The target is a bird (Neognathae) protein annotated as superoxide dismutase.

Target sequence: MEKVQGEMEIERWERSEEISEAEKKVIQETWSRVYANCEDVGVSILIRLFVNFPSAKQYFSQFKHMEDPLEMERSLQLRKHAQRVMGAINSVVENLDDPEKVSSVLALVGKAHALKHKVEPIYFKKLTGVMLEVIAEAYGNDFTPEAHGAWTKMRTLIYTHVTAAYKEAGWVSYPSATL

Starting binder: GPEIYPVNENGVTYIVREKNQIDENGEEMDLVHVFYKDDDGKYKIVIIKIYYDKDKIRLEVEDEDIKLYLTMKRDGGETLTPKDFVLIVQLLQV

This is the structural model for those sequences.
């Protein structure tokens, strides 16, 4: 039984957007080394986020007045938050074979940020971009183009689910001046 | 009677689970209280209502003034565990 040309092209396009089994393994393997040092790596991600995008600090009353990266590195509150961020990413990575579990994890994170923390969704894109940089640096020359591509799809997965959760929560973008 | 789980993990101190409770609309659910210590050292509670349908789990999660509603697929009659409740509280705090 032969499929029509248009149906074959649509199926091909949809598959090119999915994270393949090989890509999932690469994500899991590259993540495992990073997560073994999750406290220090998580702190590095947050500090880089706040240095590169200082406006991200506005959402953290305990951090928004910290200017010195050395003070940030020593903060127990920042280290606790870093562990929560790394744990959230780890929950997605561990469940990549269960799309509905991934969706549930990211829906909870997204709805909490939209309704409780009131964080502009673009900061998820900024955070995961910093995360990709840190992962790539941890591997140096061993971070292959295949790994970079796989993590790029991971960033898209996260952002797509979070923005869907924001829409479901009724998010309305607020003017920056109110922050 | 109530099931009490001493956790002492990731800010969560303990969890109380009460199965087969009746909500305000007469629907059967599990009622979970997750006791945790926030970053300021203050003790807080997350309230989770769990509705086990044949093919899905519906959650109502209450944290302070905010209620969240979630649905998860249920394969083979799976139930949520204390580890799941710890994760929910952690994800709320991200």
């Amino acid at each position: 039984m032969e499929k029509v040309q248009g149906e074959m092209e649509i199926e091909r396009w949809e598959r090119s957007e999915e994270i393949s089994e090989a890509e999932k393994k690469v994500i899991q393997e590259t993540w495992s080394r990073v997560y073994a040092n999750c406290e220090d790596v998580g702190v590095s991600i947050l500090i880089r986020l706040f240095v590169n995008f200082p406006s991200a600090k506005q959402y953290f009353s305990q951090f928004k007045h910290m200017e010195d990266p050395l003070e940030m590195e020593r903060s127990l509150q920042l280290r606790k938050h870093a562990q929560r961020v790394m744990g959230a990413i780890n929950s997605v990575v561990e469940n990549l074979d269960d799309p509905e579990k991934v969706s549930s994890v990211l829906a909870l994170v997204g709805k909490a940020h939209a309704l409780k923390h009131k964080v502009e969704p673009i900061y998820f894109k900024k955070l995961t971009g910093v995360m990709l940089e840190v992962i790539a640096e941890a591997y140096g020359n061993d971070f292959t183009p295949e790994a970079h591509g796989a993590w790029t799809k991971m960033r898209t997965l996260i952002y797509t689910h979070v923005t869907a959760a924001y829409k479901e929560a009724g998010w309305v973008s607020y003017p920056s001046a109110t922050l | 009677g109530p099931e009490i789980y001493p956790v002492n993990e990731n800010g969560v101190t303990y969890i109380v689970r009460e199965k087969n409770q009746i909500d305000e609309n007469g629907e059967e659910m599990d009622l979970v209280h997750v006791f945790y210590k926030d970053d300021d050292g203050k003790y807080k509670i997350v309230i989770i209502k769990i509705y086990y349908d044949k093919d899905k789990i519906r959650l109502e999660v209450e944290d302070e003034d905010i209620k969240l509603y979630l649905t998860m697929k249920r394969d083979g009659g799976e139930t949520l565990t204390p580890k799941d409740f710890v994760l929910i509280v952690q994800l709320l705090q991200v």

Every structure and change in binding described here comes from a computer model's assessment of the interface, not from measurement.

The first candidate carries Gln93→Arg in the binder's helix, where glutamine rests against target Arg84 and shares a backbone hydrogen bond with it. The mutation is expected to help a great deal, and this candidate becomes the parent, the design that further mutations build on. Arginine keeps both contacts, and binder Asp39 now reaches target Lys80. The contacts don't explain so large a gain, especially as two positive charges end up close together.

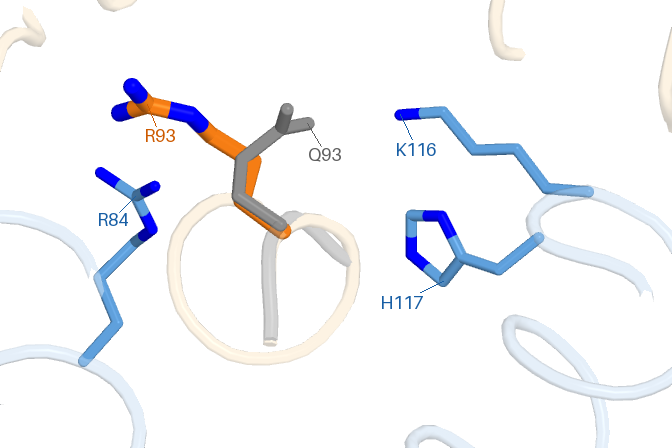
Gln93→Arg, with the old side chain in gray, the new one in orange, and target Arg84, Lys116 and His117 in blue. Dashes in these pictures mark polar contacts in a single prediction; the description keeps to bonds found in a majority of the models.

Next come Asp39→Leu, Lys67→Phe and Leu87→Arg. Asp39, in a loop, touches target Lys80 and forms a salt bridge with Arg84, while strand residue Lys67 and helix residue Leu87 only graze the target. The trio is expected to hurt badly. The model can no longer place the binder with confidence, so the loss of that salt bridge is only one possible cause.

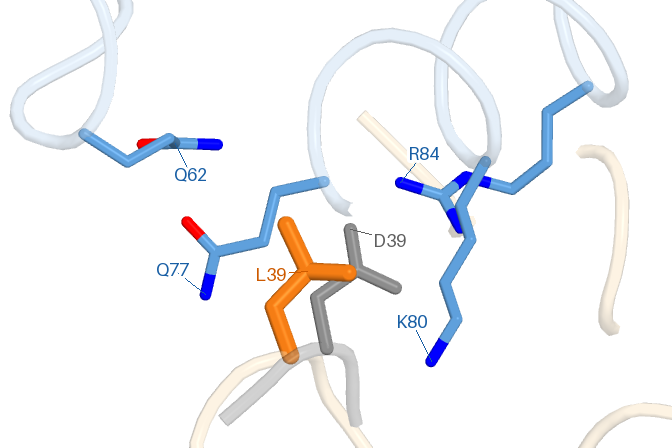
Asp39→Leu, overlaid on the parent's pose, near target Gln62, Gln77, Lys80 and Arg84.

Leu70→Pro alters a strand residue lying against target Ala107, Leu108 and Lys111. This is expected to hurt severely. Proline only brushes Leu108, and binder Tyr69 loses its backbone hydrogen bond to Lys111. With its constrained ring and no amide hydrogen, proline probably distorts the strand as well as removing hydrophobic contact.

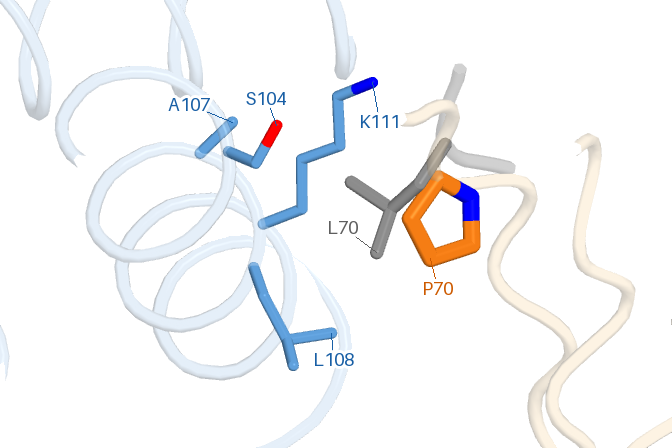
Leu70→Pro beside target Ser104, Ala107, Leu108 and Lys111.

In the helix, Gln90→Arg is paired with Leu91→Asn. Gln90 leans on target Arg84, and Leu91 sits among target Ala88, Val105, Leu108 and Val109. The pair is expected to hurt greatly, and no reliable binding arrangement emerges. A polar group in a hydrophobic patch and another positive charge near Arg84 are both plausible causes.

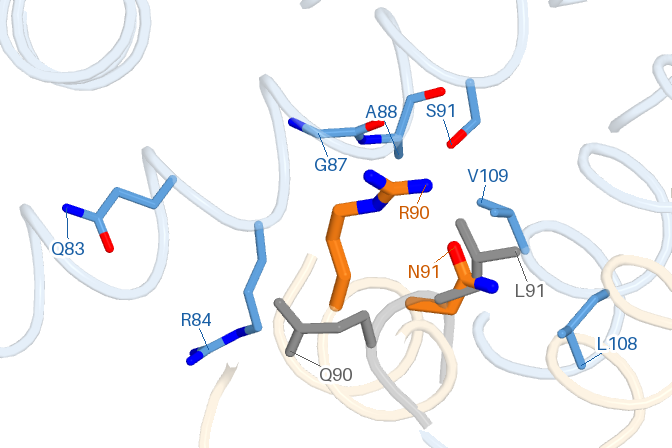
Leu91→Asn and Gln90→Arg, overlaid on the parent's pose, with target Arg84, Ala88, Leu108 and Val109.

Asp65→Glu and Asp75→Lys change two loop residues that have no consistent contact with the target. Together they are expected to help, and both pass into the parent. Glu65 forms a salt bridge with target Lys116, probably thanks to its extra reach, and Lys75 just meets target Asp98. Both put opposite charges together, which may outweigh binder Leu92's looser hold on target Leu108 and His117.

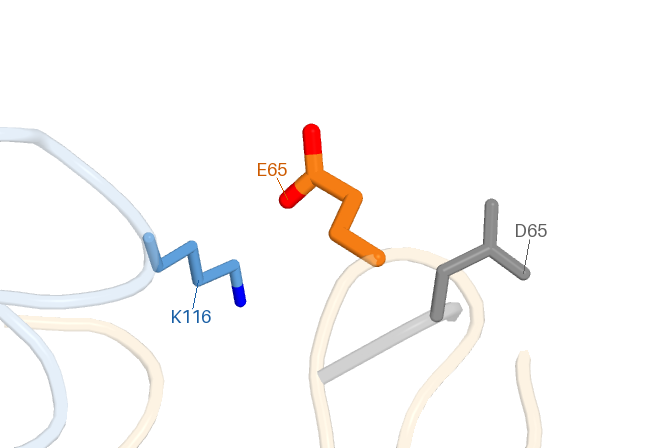
Asp65→Glu beside target Lys116.

Asp39→Leu now appears alone, replacing the loop residue that meets target Lys80 and Arg84. Even by itself, it is expected to hurt a lot. Leucine still touches Lys80, but the salt bridge to Arg84 is gone, as is binder Asp40's hydrogen bond to target Gln77. This positive patch seems to need a negative partner.

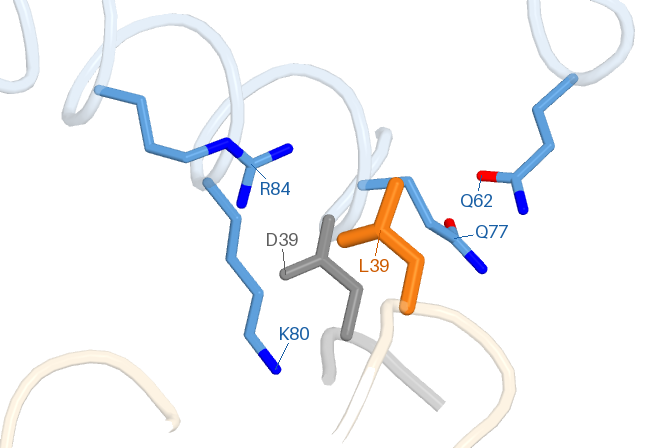
Asp39→Leu with target Gln62, Gln77, Lys80 and Arg84.

Met29→Tyr changes a strand position with no lasting target contact. Predicted binding is essentially unchanged, and the parent keeps methionine. Tyrosine doesn't engage the target either, which likely explains the indifference.

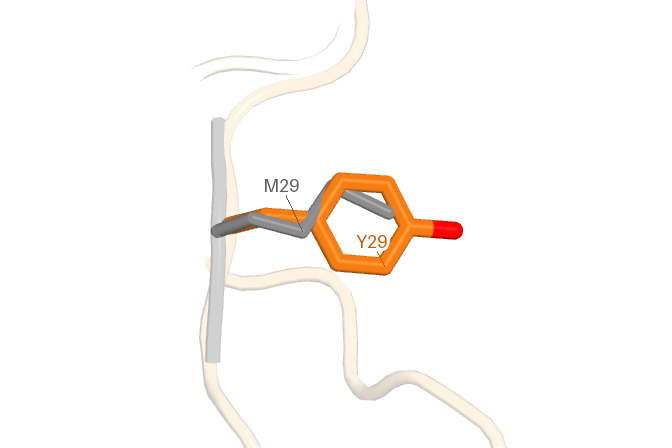
Met29→Tyr, with no target residue near enough to show.

Another candidate combines Asp63→Leu with Gln90→Glu. Asp63, on a strand, forms a salt bridge with target Lys116, while Gln90 now only skims target Arg84. The combination is expected to hurt. Leu63 lies against Lys116, but that lysine loses its salt bridges to both binder positions 63 and 65, and Glu90 makes little contact with Arg84. The lost charge pairing is the likelier cause, though the mutations aren't separated.

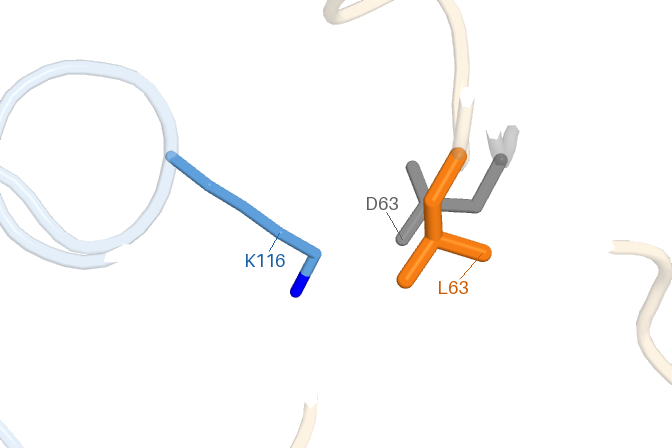
Asp63→Leu next to target Lys116.

Leu87→Gln and Leu91→Trp both fall in the helix. Leu87 lightly touches target Ser91, Lys101 and Val105, and Leu91 occupies the target's hydrophobic patch around Leu108. These mutations are expected to hurt. Both new side chains hydrogen-bond to target Ser91, but Leu108 loses its packing with binder positions 68, 88 and 91. The bulky tryptophan may be nudging the surfaces apart.

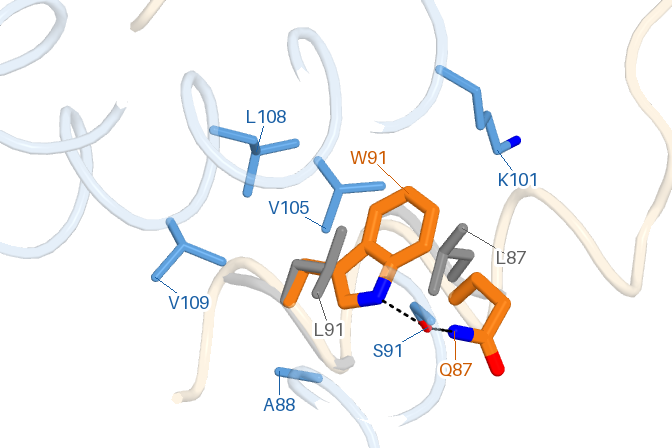
Leu91→Trp and Leu87→Gln among target Ala88, Ser91, Lys101, Val105, Leu108 and Val109.

Met72→Leu swaps a strand residue that rests on target Ser104. It is expected to neither help nor hurt, so it isn't kept. Leucine makes the same contact, suggesting that either side chain will do. Elsewhere, binder Lys73 gains a salt bridge to target Glu100 while binder Glu65 loses its bridge to Lys116.

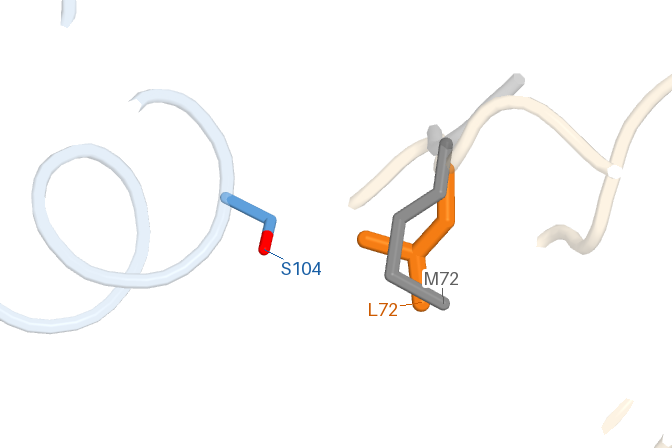
Met72→Leu against target Ser104.

Leu68→Met comes with Arg93→Leu. Strand residue Leu68 nestles against target Leu108, Lys111 and Ala112, and Arg93 lies along target Arg84. The model expects this pair to hurt. Met68 loses contact with Leu108, while Leu93 keeps the packing and backbone hydrogen bond at Arg84. A poorer fit at 68 or the loss of the arginine could be responsible.

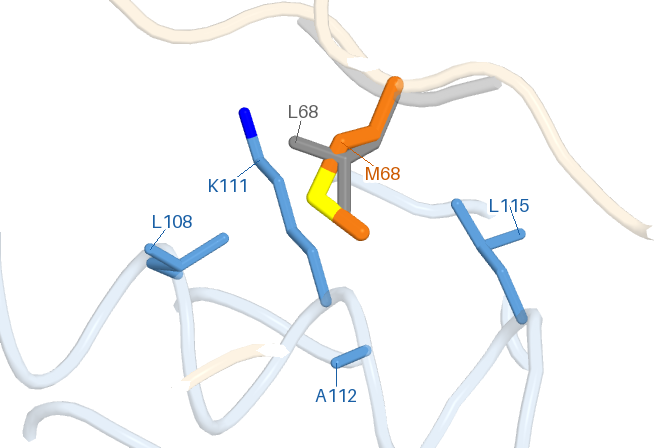
Leu68→Met with target Leu108, Lys111, Ala112 and Leu115.

Three helix neighbors change at once: Leu91→Phe, Leu92→Ile and Arg93→Tyr. In the parent, Leu91 fills the hydrophobic patch, Leu92 makes glancing contacts that include target Lys116 and His117, and Arg93 meets target Arg84. This set is expected to hurt considerably. Phe91 keeps leucine's partners, and Ile92 and Tyr93 settle against Lys116, but binder Asp39 and Asp40 lose contacts with target Lys80 and Gln77. The larger rings may shift the binder, though no single mutation can be blamed.

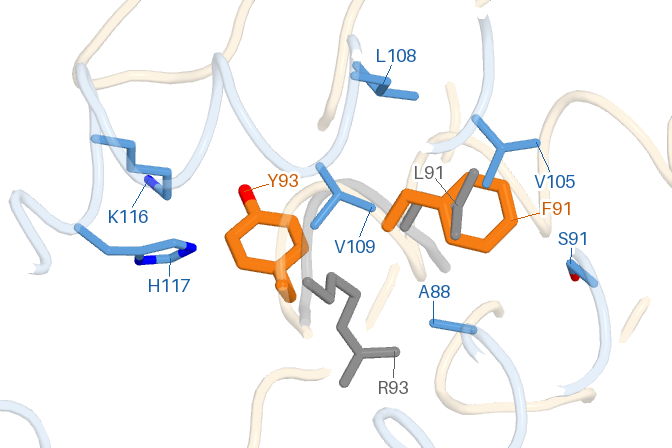
Leu91→Phe and Arg93→Tyr with target Ala88, Val105, Leu108, Val109, Lys116 and His117.

Lys73→Leu replaces a strand residue that lies against target Glu100. It is expected to hurt. Leucine still touches Glu100, while binder Leu70 slips away from target Lys111. Lysine's positive charge probably offers the glutamate an attraction that packing alone cannot.

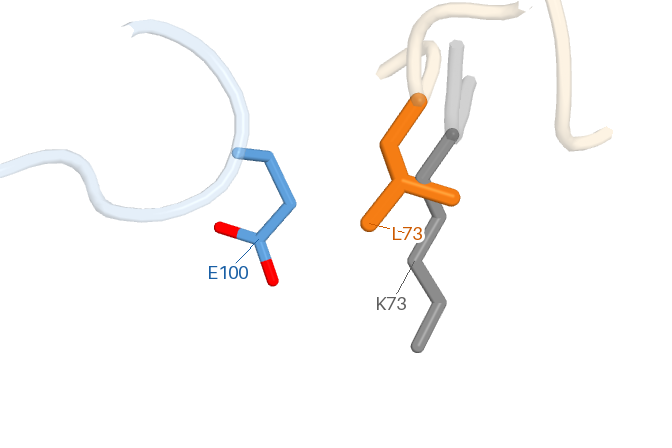
Lys73→Leu beside target Glu100.

The next candidate carries Tyr36→Asn, Ile66→Gly and Arg93→Tyr. On the binder's strands, Tyr36 has no regular target contact and Ile66 covers target Leu115 and Lys116; Arg93 again starts beside target Arg84. Together, the mutations are expected to hurt. Neither Asn36 nor Gly66 holds the target, Tyr93 moves its packing to Lys116, and binder Val94 loses a backbone hydrogen bond to target His81. Both the missing side chain at 66 and the change at the helix's end may contribute.

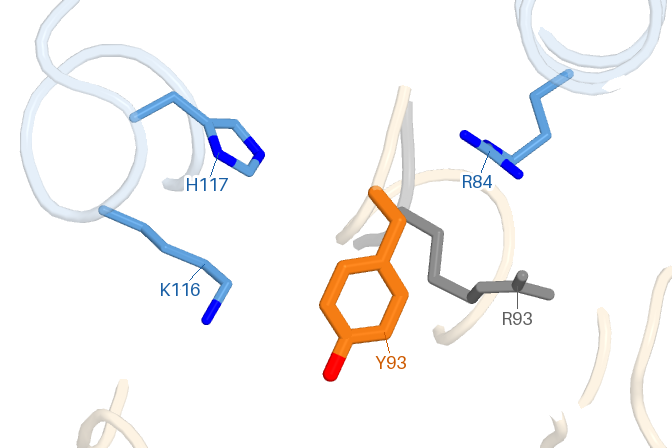
Arg93→Tyr near target Arg84, Lys116 and His117.

Ile66→Asp and Lys73→Asp put acids at two strand positions, the first touching target Leu115 and Lys116, the second target Glu100. They are expected to hurt substantially. Asp66 gains a salt bridge to Lys116 but gives up Leu115, and binder Leu68 loses target Leu108 and Lys111. Asp73 faces the like charge of Glu100. Repulsion and lost packing probably outweigh the new bridge.

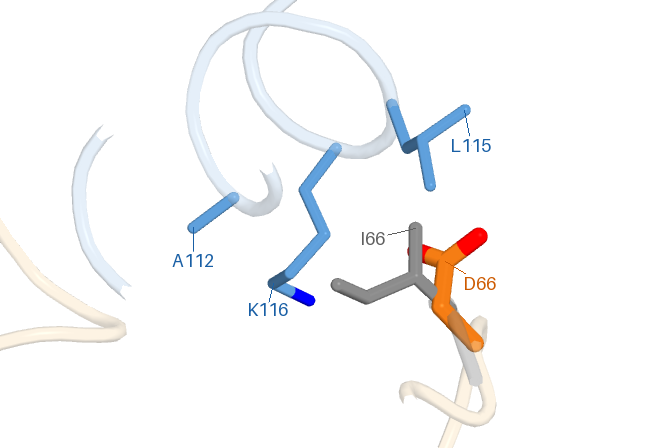
Ile66→Asp with target Ala112, Leu115 and Lys116.

Asp63→Gln, Lys75→Arg and Val94→Tyr arrive together. Asp63 pairs with target Lys116, and Lys75 grazes target Asp98. Val94, at the binder's tip, touches target Arg84, Val85 and His113 and has a backbone hydrogen bond to His81. This candidate is expected to hurt binding sharply. Tyr94 reaches target Phe124 and Arg75 forms a salt bridge with Asp98, but the His81 bond disappears. Gln63 hydrogen-bonds to Lys116, which loses its salt bridges. The added contacts apparently cannot replace those given up.

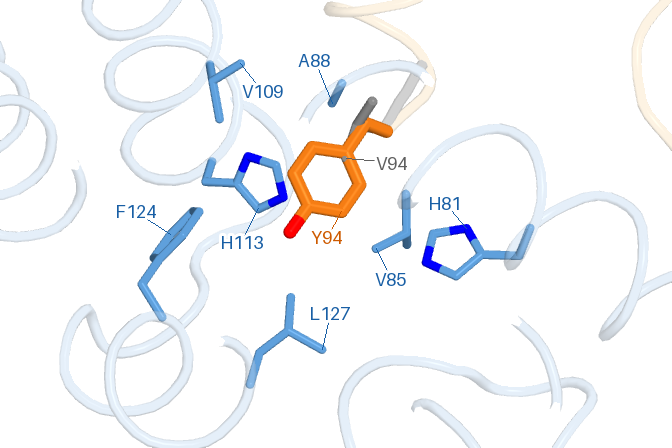
Val94→Tyr among target His81, Val85, Ala88, Val109, His113, Phe124 and Leu127.

Another trio is Ile66→Ala, Leu68→Ile and Gln90→Met. Ile66 rests on target Leu115 and Lys116, Leu68 on target Leu108, Lys111 and Ala112, and Gln90 scarcely reaches target Arg84. The mutations are expected to help, and all three join the parent. Ala66 and Ile68 keep the same partners, while Met90 lies along target Arg84 and Gly87. Binder Leu92 gains a backbone hydrogen bond to Lys116, though Glu65 loses its salt bridge there. A snugger fit is a plausible reason, but the credit belongs to the group.

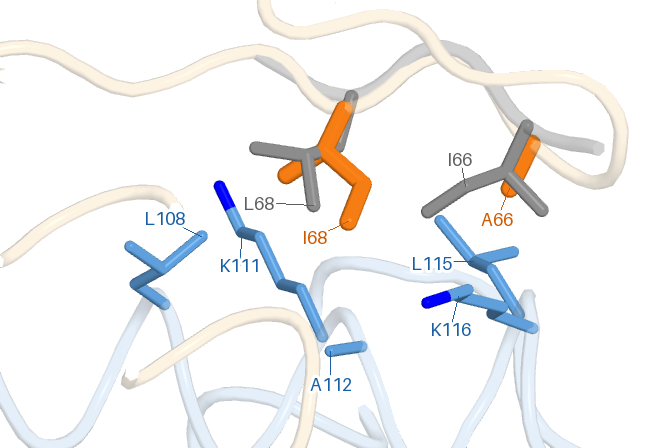
Leu68→Ile and Ile66→Ala with target Leu108, Lys111, Ala112, Leu115 and Lys116.

Asp63→Lys reverses the charge of a residue that both touches target Lys116 and forms a salt bridge with it. The reversal is expected to hurt a great deal. Two lysines now face each other, and binder Glu65, Ala66 and Leu92 each lose a nearby contact. Repulsion likely compounds the loss of the bridge, consistent with the setbacks for candidates carrying leucine or glutamine here.

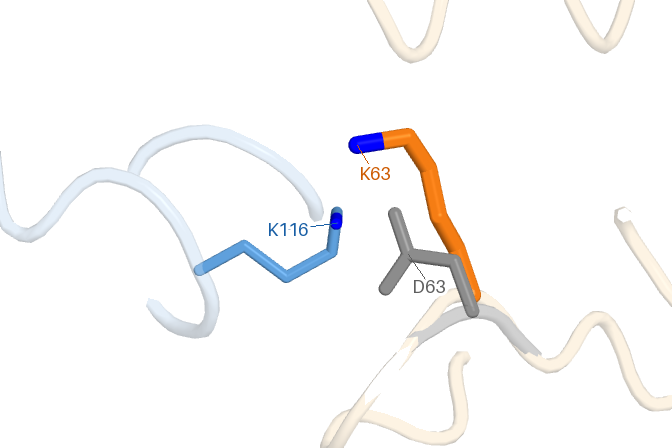
Asp63→Lys next to target Lys116.

The best design overall carries Asp65→Glu, Ile66→Ala, Leu68→Ile, Asp75→Lys, Gln90→Met and Gln93→Arg. Together these are expected to help greatly relative to the start, and the interface is modelled with confidence.

Its sequence: GPEIYPVNENGVTYIVREKNQIDENGEEMDLVHVFYKDDDGKYKIVIIKIYYDKDKIRLEVEDEEAKIYLTMKRKGGETLTPKDFVLIVMLLRV

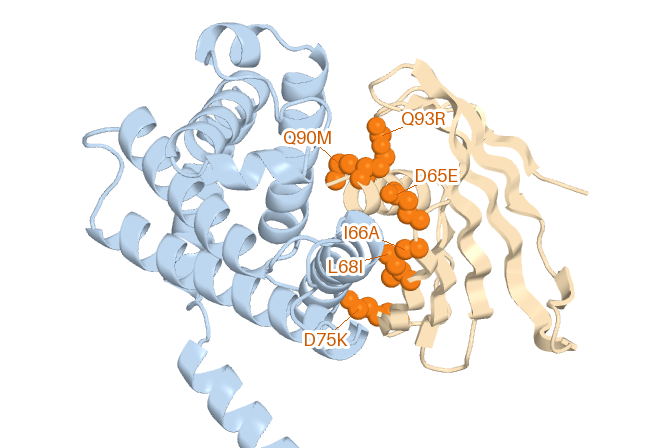
The whole complex, with the target in pale blue, the binder in pale orange and the side chains that differ from the start as orange spheres.

The predictions favor a binder that covers the target's hydrophobic patch around Leu108 with moderately sized aliphatic side chains. Binder Leu91 and Ile88 do this from the helix, and Ile68 and Leu70 from a strand that also makes a backbone hydrogen bond to target Lys111. Alanine can suffice at binder position 66, at least alongside Ile68 and Met90. At the end of the chain, the favored residues are a compact Val94 and Arg93, although the contacts don't explain the arginine's advantage.

Around that center, the predictions favor complementary charges: binder Asp39 for target Arg84, Asp63 for target Lys116, and Lys73 for target Glu100. Binder Glu65 and Lys75, facing target Lys116 and Asp98, are supported as a pair. The clearest things to avoid are removing or reversing the charges at 39, 63 and 73, and putting proline at 70. Polar or aromatic residues at 91, glycine or aspartate at 66, and tyrosine at 94 also look unfavorable, though each appears only alongside other mutations.